Student: The target is a relaxase/mobilization nuclease domain-containing protein from Bacteroidaceae, possibly just one domain of it.

Target sequence: MIATILPGSSNFHAVGYNEHKVSKGVARLIEIQNFGSLGTFHKPTPSELVGYLQKYSSQNSRIRKPQFHVAISCKGHDMSEEELLDFAHQYLKEMGYGESGQPLLVYSHYDTENTHLHIITSRVAPDWKSHSTLPLLATQDLPTFL

Starting antibody Fv, numbered sequentially along each chain (H: heavy, L: light): VH: QVQLQESGAEVMKPGASVKISCKATGYTFINYMLEWMKQRPGGGLEYIGEIVIFRNKNYYNEKFKGKATFTADTSSNTAYMQLSSLTSEDSAVYYCARDSEYDYYWGQGTTLTVSS VL: DIELTQSPATLSVTPGDSVSLSCRASQSDSISVHWYQQKSHEPPRLLIKYNEFLESGIPSRFSGSGSGTDFTLSINSVETEDFGMYFCGQYQTDLRTFGGGTKLEIK

Co-folded model of the target and the binder:
């Protein structure tokens, strides 16, 4: 399992990146959590998702680049989407993103040899404190847990 | 180093077809989408579409459906765009480009001239 | 379709001037733009991705800003090598679209 932390942003452009692949039929939004009533009755638009993330993140304006974007993959193995998702949730918990109220998006991608996930959330904690995230480059492996 | 090497300039008659190639080096070909753009004299850029090479899935701008067809040969790391039923409106420079989240690389362009 | 309108069509400046190039989108939602420079007989070159990310190897006198429908490319202290065409393109939708361009020329 490899978790790659991707650059942050002020505009949550990672949502648009993932939704572009969804529009091409090679990615899917598999999880939407803590967006209030958004997504309860219809699939939200990319604009609605970004707007919610930006509004939520404005609670702590000291965080200039609130986007937290991570790619999760398993090189050399076929992992089920469910197995990748379980790992993604454990990873988020270990990184301090396991608190309730944190807006969370998870996309699955199958446009490459390896199915992988993209996670998008805010670095702003539910109690408006920033999460401590290390600026890790794309080469860091995470240990396997359970 | 990522490089996209396109095929050379073409001069074609109206009604013909042409196949433009884009040879990729310096990266894993199947792991990136390739886009195709048209630029007419006077500078305007138009998106023709893209191919997801690993899945062999194509997206075409509605304006170019029936005009452009994308293929790829993974054994030669080469993408192709065929333009059919050429008219003078197809005279332009055509670019391939490799998109990724934080990089964007262009081929050198292929000039197509369609003249009667 | 999202239309991008660039203004002005031509901008005449003296080297050393600081300038701003405008790109306006027809829709107000969550659009990111990329900025490209194109010199005569060359392919476009990416300068800025997602409004604000300066590409590696691009001089720091280039910067991007904007949100909603209004996006700006800024060049602090224009150099002679900066003259040419500048395009914005939007990334966010299934159909990529480009502005008509701004020609930056010497006064």
């Amino acid at each position: 399992m490899i978790a790659t932390i991707l650059p942050g942003s002020s505009n949550f452009h990672a949502v648009g990146y993932n939704e572009h692949k969804v529009s091409k039929g090679v990615a899917r939004l598999i999880e939407i959590q803590n967006f209030g009533s958004l997504g309860t009755f219809h699939k939200p638009t990319p604009s609605e998702l970004v707007g919610y993330l930006q509004k939520y993140s404005s609670q702590n304006s000291r965080i200039r680049k609130p986007q937290f974007h991570v790619a999760i993959s398993c090189k050399g193995h076929d992992m089920s989407e469910e197995e990748l998702l379980d790992f993604a949730h454990q990873y988020l918990k270990e990184m301090g993103y396991g608190e309730s109220g944190q807006p969370l998006l998870v996309y699955s991608h199958y446009d490459t040899e390896n199915t992988h996930l993209h996670i998008i959330t805010s670095r702003v904690a539910p109690d408006w404190k920033s999460h401590s995230t290390l600026p890790l480059l794309a080469t860091q492996d995470l240990p396997t847990f359970l | 180093q990522v490089q996209l090497q396109e095929s050379g300039a073409e001069v074609m008659k109206p009604g013909a077809s042409v196949k433009i190639s884009c040879k990729a080096t310096g990266y894993t070909f199947i792991n990136y989408m390739l886009e195709w753009m048209k630029q007419r004299p006077g500078g305007g850029l138009e998106y023709i579409g893209e191919i997801v090479i690993f899945r062999n899935k194509n997206y075409y701008n509605e304006k170019f459906k029936g005009k452009a067809t994308f293929t790829a040969d993974t054994s030669s790391n080469t993408a192709y765009m065929q333009l059919s039923s050429l008219t003078s409106e197809d005279s332009a420079v055509y670019y391939c480009a490799r998109d990724s989240e934080y990089d964007y690389y262009w081929g050198q362009g292929t000039t197509l001239t369609v003249s009667s | 379709d999202i239309e991008l309108t660039q203004s002005p069509a031509t901008l005449s400046v003296t080297p050393g001037d600081s300038v701003s190039l405008s790109c306006r989108a027809s829709q107000s939602d969550s659009i990111s733009v990329h900025w490209y420079q194109q010199k005569s007989h060359e392919p476009p070159r990416l300068l800025i991705k997602y409004n604000e990310f300066l590409e590696s190897g691009i001089p720091s006198r280039f910067s991007g800003s904007g949100s909603g429908t209004d996006f700006t490319l800024s060049i602090n202290s224009v150099e002679t090598e900066d003259f040419g065409m500048y395009f914005c393109g939007q990334y966010q939708t299934d159909l990529r679209t480009f502005g008509g361009g701004t020609k930056l020329e010497i006064k």

Tutor: The structures and effects here are computed rather than measured, so real binding may differ.

Student: How is binding affected by L:p.Asn51Met?

Tutor: It isn't, really, according to the prediction. In CDR-L2, L:Asn51 only grazes the target's Asn11, and methionine grazes Ser10 and Asn11. Contacts elsewhere shift both ways with no net benefit, so the starting design remains our baseline, the best so far.

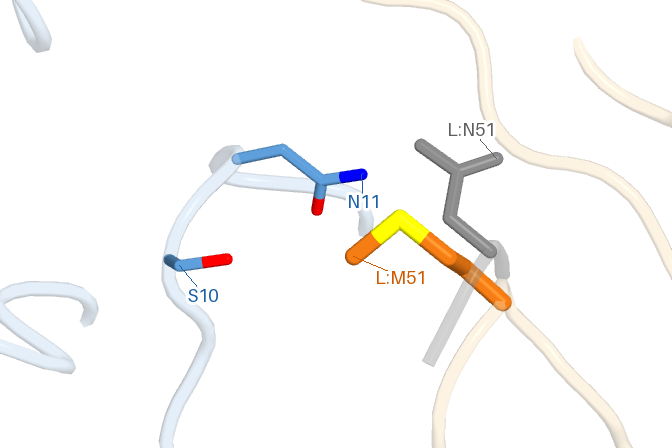
L:p.Asn51Met beside the target's Ser10 and Asn11, with the old side chain gray, the new one orange and target residues blue. Throughout, dashed lines are the polar contacts of just the one model drawn; the text counts only contacts that most of the models share.

Student: Does L:p.Asp29Glu reduce affinity for the target?

Tutor: No, it raises the predicted affinity. This CDR-L1 swap keeps the negative charge and lengthens the side chain, but both versions merely brush the target's Ser47, and L:Tyr91 stops packing against the target's Tyr17. The contacts don't explain the gain. L:Glu29 joins the baseline.

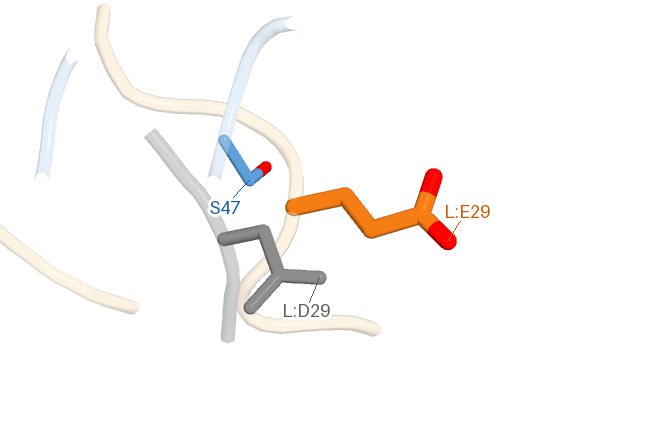
L:p.Asp29Glu near the target's Ser47.

Student: Does H:p.Asn31His weaken binding?

Tutor: Yes, severely in the prediction, which no longer places the antibody reliably. In CDR-H1, H:Asn31 rests against the target's Thr112 and hydrogen-bonds to the backbone of Glu113. A bulkier ring may be unable to reproduce that fit.

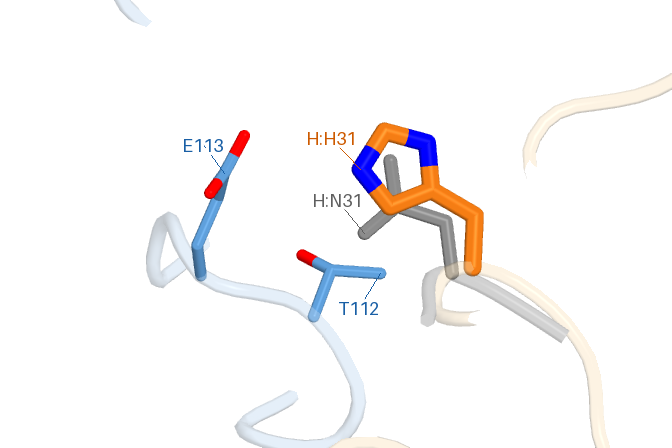
H:p.Asn31His with the target's Thr112 and Glu113.

Student: What do H:p.Asn31Ser and H:p.Glu50Leu together do to binding?

Tutor: They hurt it badly in the model, leaving no trustworthy pose. Serine may be too short for H:Asn31's backbone bond. In CDR-H2, H:Glu50 hydrogen-bonds to the target's His20 and forms a salt bridge with Lys24, and a leucine side chain can do neither. Either swap could be responsible, and both are dropped.

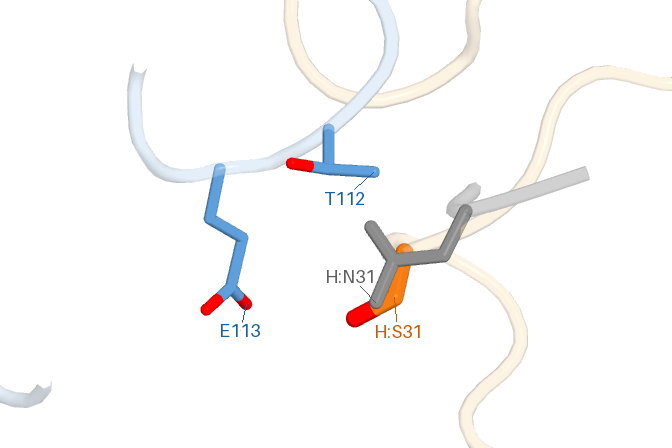
H:p.Asn31Ser with the target's Thr112 and Glu113.

Student: Does H:p.Glu101Tyr lower affinity?

Tutor: Yes, predicted affinity falls. In CDR-H3, H:Glu101 packs against the target's Tyr17 and hydrogen-bonds to His69. Tyrosine keeps those partners, adds packing with Leu6, Pro7 and His13, and bonds to Gln67 and the Pro7 backbone. But its neighbour H:Tyr102 loses its own bond to that backbone and its hold on His13. The new ring seems to compete for space that is already well used.

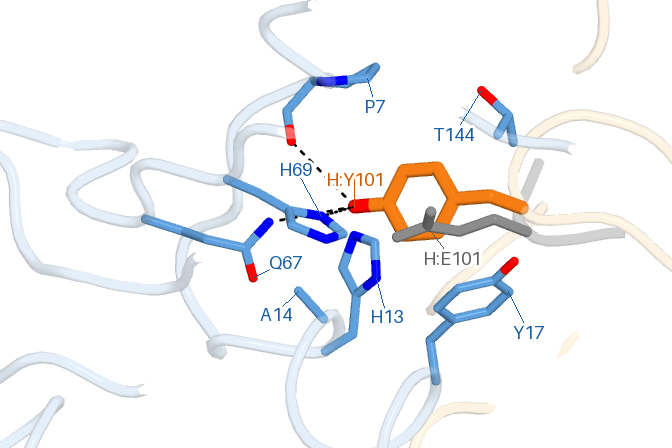
H:p.Glu101Tyr among the target's Pro7, His13, Tyr17, Gln67 and His69.

Student: Is binding weakened by L:p.Tyr91Arg?

Tutor: Yes, it is expected to be far weaker, and no dependable pose emerges. In CDR-L3, L:Tyr91 both packs against the target's His20 and hydrogen-bonds to it. In this setting, a flexible, charged side chain apparently cannot stand in for the ring.

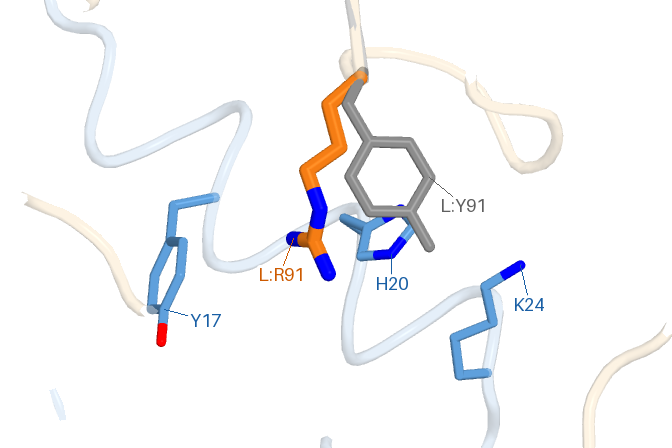
L:p.Tyr91Arg with the target's Tyr17, His20 and Lys24.

Student: How does binding respond to L:p.Glu52Asn plus L:p.Thr93Trp?

Tutor: Very negatively, by the model's account, with the placement left uncertain. In CDR-L2, L:Glu52 hydrogen-bonds to the side chain and backbone of the target's Ser10, which a shorter, neutral asparagine might miss. In CDR-L3, L:Thr93 bonds through its own backbone to the target's His20, and tryptophan might crowd that helix. This round cannot separate the two effects.

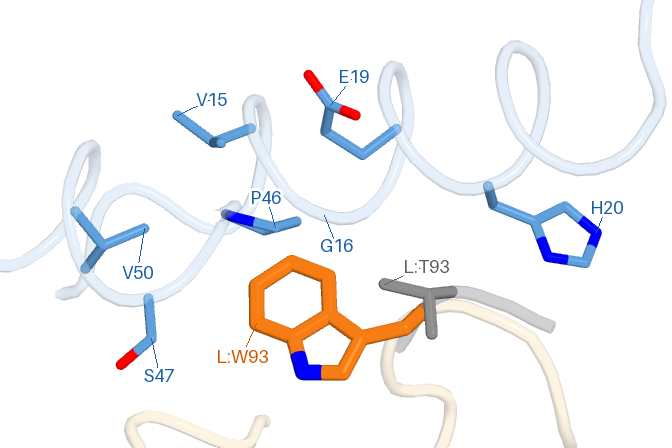
L:p.Thr93Trp near the target's Gly16, Glu19, His20 and Pro46.

Student: Do H:p.Arg55Tyr and L:p.Tyr50Phe reduce affinity?

Tutor: Yes, the predicted drop is large, and the pose is unreliable. In CDR-H2, H:Arg55 lies against the target's Tyr110 and bonds to its backbone, a good use of a long hydrogen-bond donor. In CDR-L2, L:Tyr50 packs on the target's His13 and bonds through its own backbone to Asn11. Phenylalanine removes only the hydroxyl and looks the milder swap, but neither can be singled out.

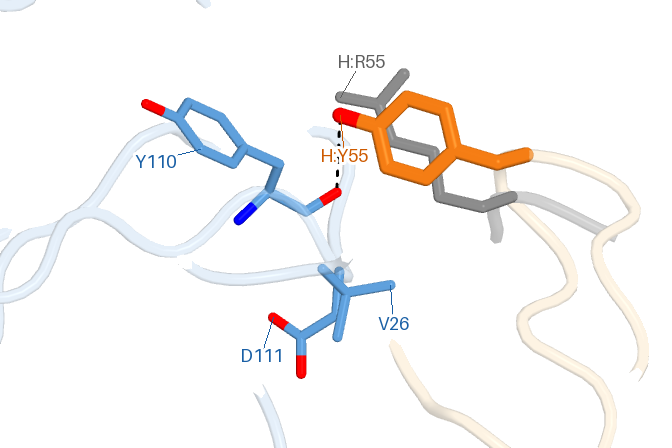
H:p.Arg55Tyr with the target's Val26, Tyr110 and Asp111.

Student: Does pairing L:p.Glu29Asp with L:p.Asp94His weaken binding?

Tutor: Yes, modelled binding is weaker, though the contacts look unchanged. L:Asp29 still brushes the target's Ser47, and L:His94 in CDR-L3 keeps the bond from its own backbone to the target's Lys24. The first swap undoes an earlier gain and the second removes a negative charge near a lysine, so either could contribute. The baseline keeps L:Glu29 and L:Asp94.

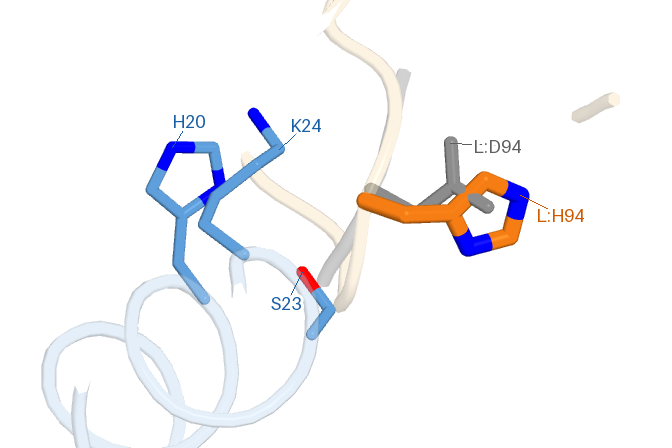
L:p.Asp94His with the target's His20, Ser23 and Lys24.

Student: How is binding affected by H:p.Tyr102Thr?

Tutor: Negatively, in the prediction. In CDR-H3, H:Tyr102 packs against the target's Pro7 and His13, hydrogen-bonding to the backbone of the first and the side chain of the second. Threonine only skims Leu6 and Pro7, and H:Glu101 loses its bond to the target's His69. A hydroxyl without the ring's reach and surface seems insufficient.

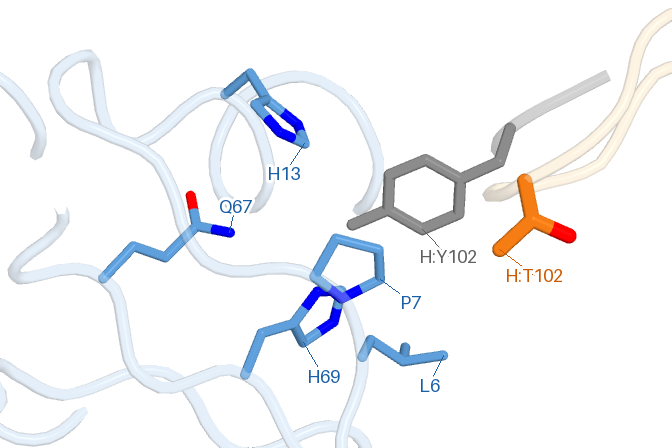
H:p.Tyr102Thr among the target's Leu6, Pro7, His13 and His69.

Student: Does L:p.Tyr50Leu cost affinity?

Tutor: Yes, a great deal of predicted affinity, and the model cannot settle on a pose. Leucine could in principle keep the backbone bond to the target's Asn11, so the likelier loss is the flat ring against His13. Since the phenylalanine round also fared poorly, a role for the hydroxyl remains possible.

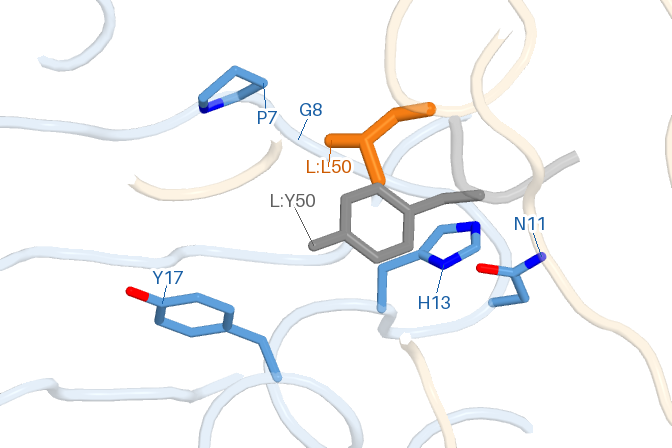
L:p.Tyr50Leu with the target's Pro7, Asn11, His13 and Tyr17.

Student: Do H:p.Met33Phe and L:p.Tyr91Arg together weaken binding?

Tutor: No, they are predicted to strengthen it. In CDR-H1, H:Met33 packs on the target's Lys21, whereas phenylalanine spreads across His20, Lys24 and Val26. L:Arg91 packs and bonds with the target's His20, as tyrosine did. CDR-H2 gains contacts with the target's Lys24 and Tyr110, while CDR-H1 loosens from Glu113.

Arginine alone did very poorly on this same baseline, so H:Phe33 makes the difference, perhaps by supplying an aromatic surface beside the target's His20. Whether arginine adds anything is unknown, because phenylalanine is not tried alone. Both enter the baseline.

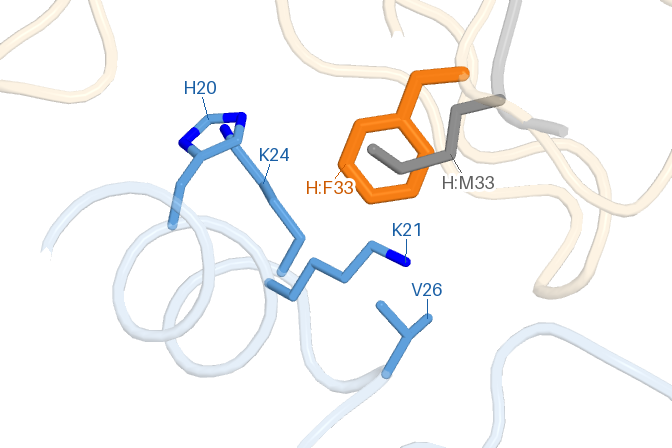
H:p.Met33Phe with the target's His20, Lys21, Lys24 and Val26.

Student: What does L:p.Thr93Leu do to binding?

Tutor: Little, as far as the model can tell. L:Thr93 now has no consistent contact with the target, and leucine only grazes His20. L:Ser32 picks up a hydrogen bond to the target's Asn11 without an overall gain, so threonine stays.

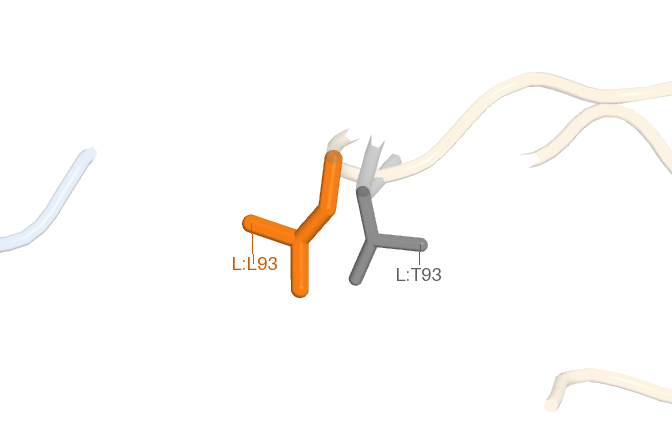
L:p.Thr93Leu, with no target residue close enough to be drawn.

Student: Does L:p.Ser30Val reduce affinity?

Tutor: No, computed affinity rises. In CDR-L1, L:Ser30 packs against the target's Ser47 and Val50, yet valine makes no lasting contact. The benefit may be indirect, through a shifted pose: H:Ile30 packs on the target's Glu113 again, and H:Asn31 bonds to that residue's backbone and side chain, while some heavy-chain packing on Lys24 and Tyr110 is lost. L:Val30 is carried forward.

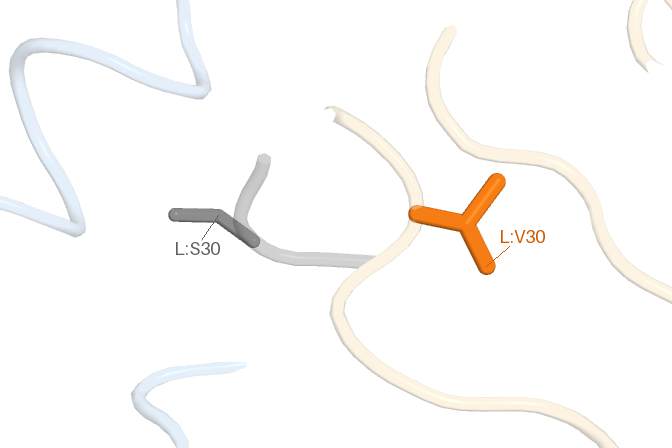
L:p.Ser30Val, with the old binder laid onto the new pose and no target residue close enough to be drawn.

Student: Does H:p.Phe54Ile weaken binding?

Tutor: No, predicted binding looks unaffected. In CDR-H2, H:Phe54 covers the target's Asp111, Thr112 and Glu113, and isoleucine still covers the first two. H:Asn31 loses its bond to the Glu113 side chain, but the heavy chain gains contacts with the target's Lys24. Hydrophobic bulk may be enough here, though the baseline keeps phenylalanine.

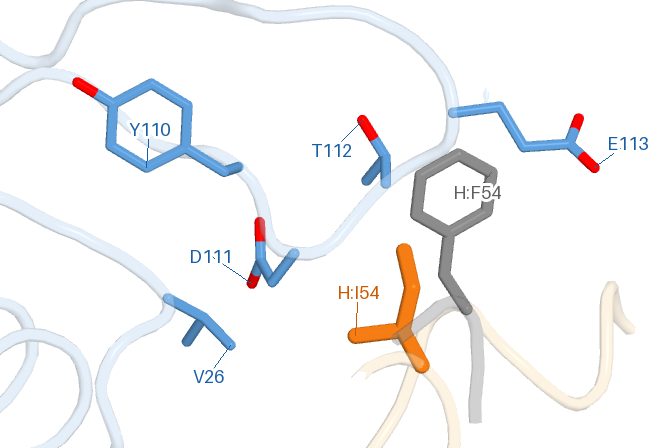
H:p.Phe54Ile with the target's Asp111, Thr112 and Glu113.

Student: With L:Val30 in place, how is binding affected by L:p.Thr93Leu?

Tutor: Hardly at all, the prediction says again. L:Thr93 now brushes the target's His20, Ser23 and Pro46, while leucine bonds to His20 through its own backbone. That bond needs no particular side chain and brings no clear advantage, so threonine remains.

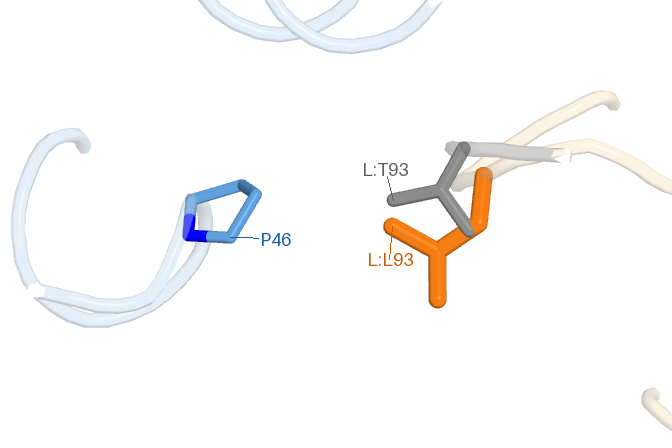
L:p.Thr93Leu near the target's Pro46.

Student: Does H:p.Tyr102Arg lower affinity?

Tutor: Yes, it is expected to. Tyrosine's packing on the target's Pro7 and His13 and its bond to His13 give way to faint contact with Leu6 and Pro7. Farther off, H:Asn31 loses its bonds to the target's Glu113, and L:Glu29 slips off Ser47. With short threonine and long arginine both falling behind, the ring's shape probably matters more than reach alone.

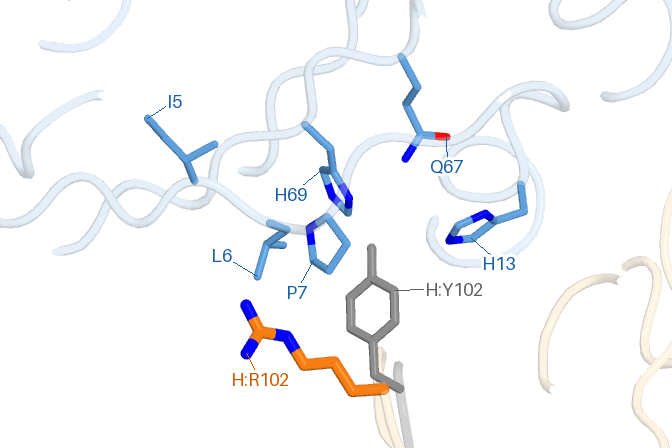
H:p.Tyr102Arg among the target's Leu6, Pro7, His13 and His69.

Student: Which design comes out best overall?

Tutor: The baseline carrying H:p.Met33Phe, L:p.Asp29Glu, L:p.Ser30Val and L:p.Tyr91Arg. It is predicted to bind far better than the start, with a confidently modelled interface.

Its sequence is: VH: QVQLQESGAEVMKPGASVKISCKATGYTFINYFLEWMKQRPGGGLEYIGEIVIFRNKNYYNEKFKGKATFTADTSSNTAYMQLSSLTSEDSAVYYCARDSEYDYYWGQGTTLTVSS VL: DIELTQSPATLSVTPGDSVSLSCRASQSEVISVHWYQQKSHEPPRLLIKYNEFLESGIPSRFSGSGSGTDFTLSINSVETEDFGMYFCGQRQTDLRTFGGGTKLEIK

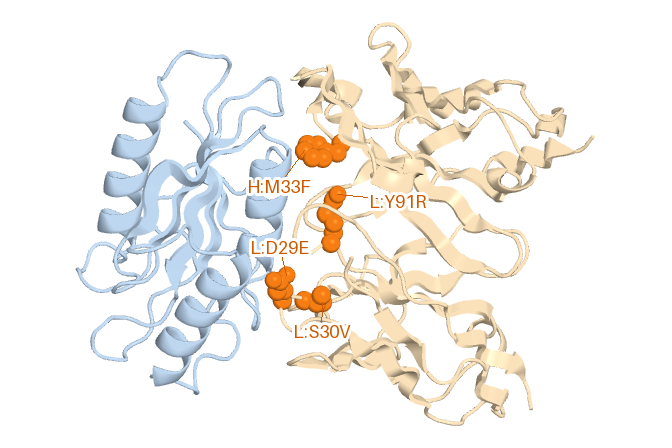
The final complex, with the target pale blue, the binder pale orange and side chains that differ from the start as orange spheres.

Student: So what does this target want from a binder?

Tutor: Around the target's Pro7 and His13, the predictions favor aromatic rings, specifically H:Tyr102 and L:Tyr50. Beside them, they prefer H:Glu101, which bonds to the target's His69 without displacing its neighbour.

Along the target's His20 to Val26, they favor H:Phe33 together with L:Arg91, which bonds to His20. On the target's Tyr110 to Glu113 loop, they favor the small amide of H:Asn31 and accept either phenylalanine or isoleucine at H:54.

The best design also keeps H:Glu50 and L:Asp94 by the target's Lys24, L:Glu52 at Ser10 and H:Arg55 at Tyr110. These polar partners look worth preserving, though each is changed only in a paired swap. At the edge, L:Glu29 and L:Val30 are favored for reasons their own contacts don't reveal, while methionine at L:51 and leucine at L:93 make little difference.

The predictions argue against trading the tyrosines at H:102 and L:50 for non-aromatic residues, putting rings at H:31 or H:101, and introducing L:Arg91 without H:Phe33.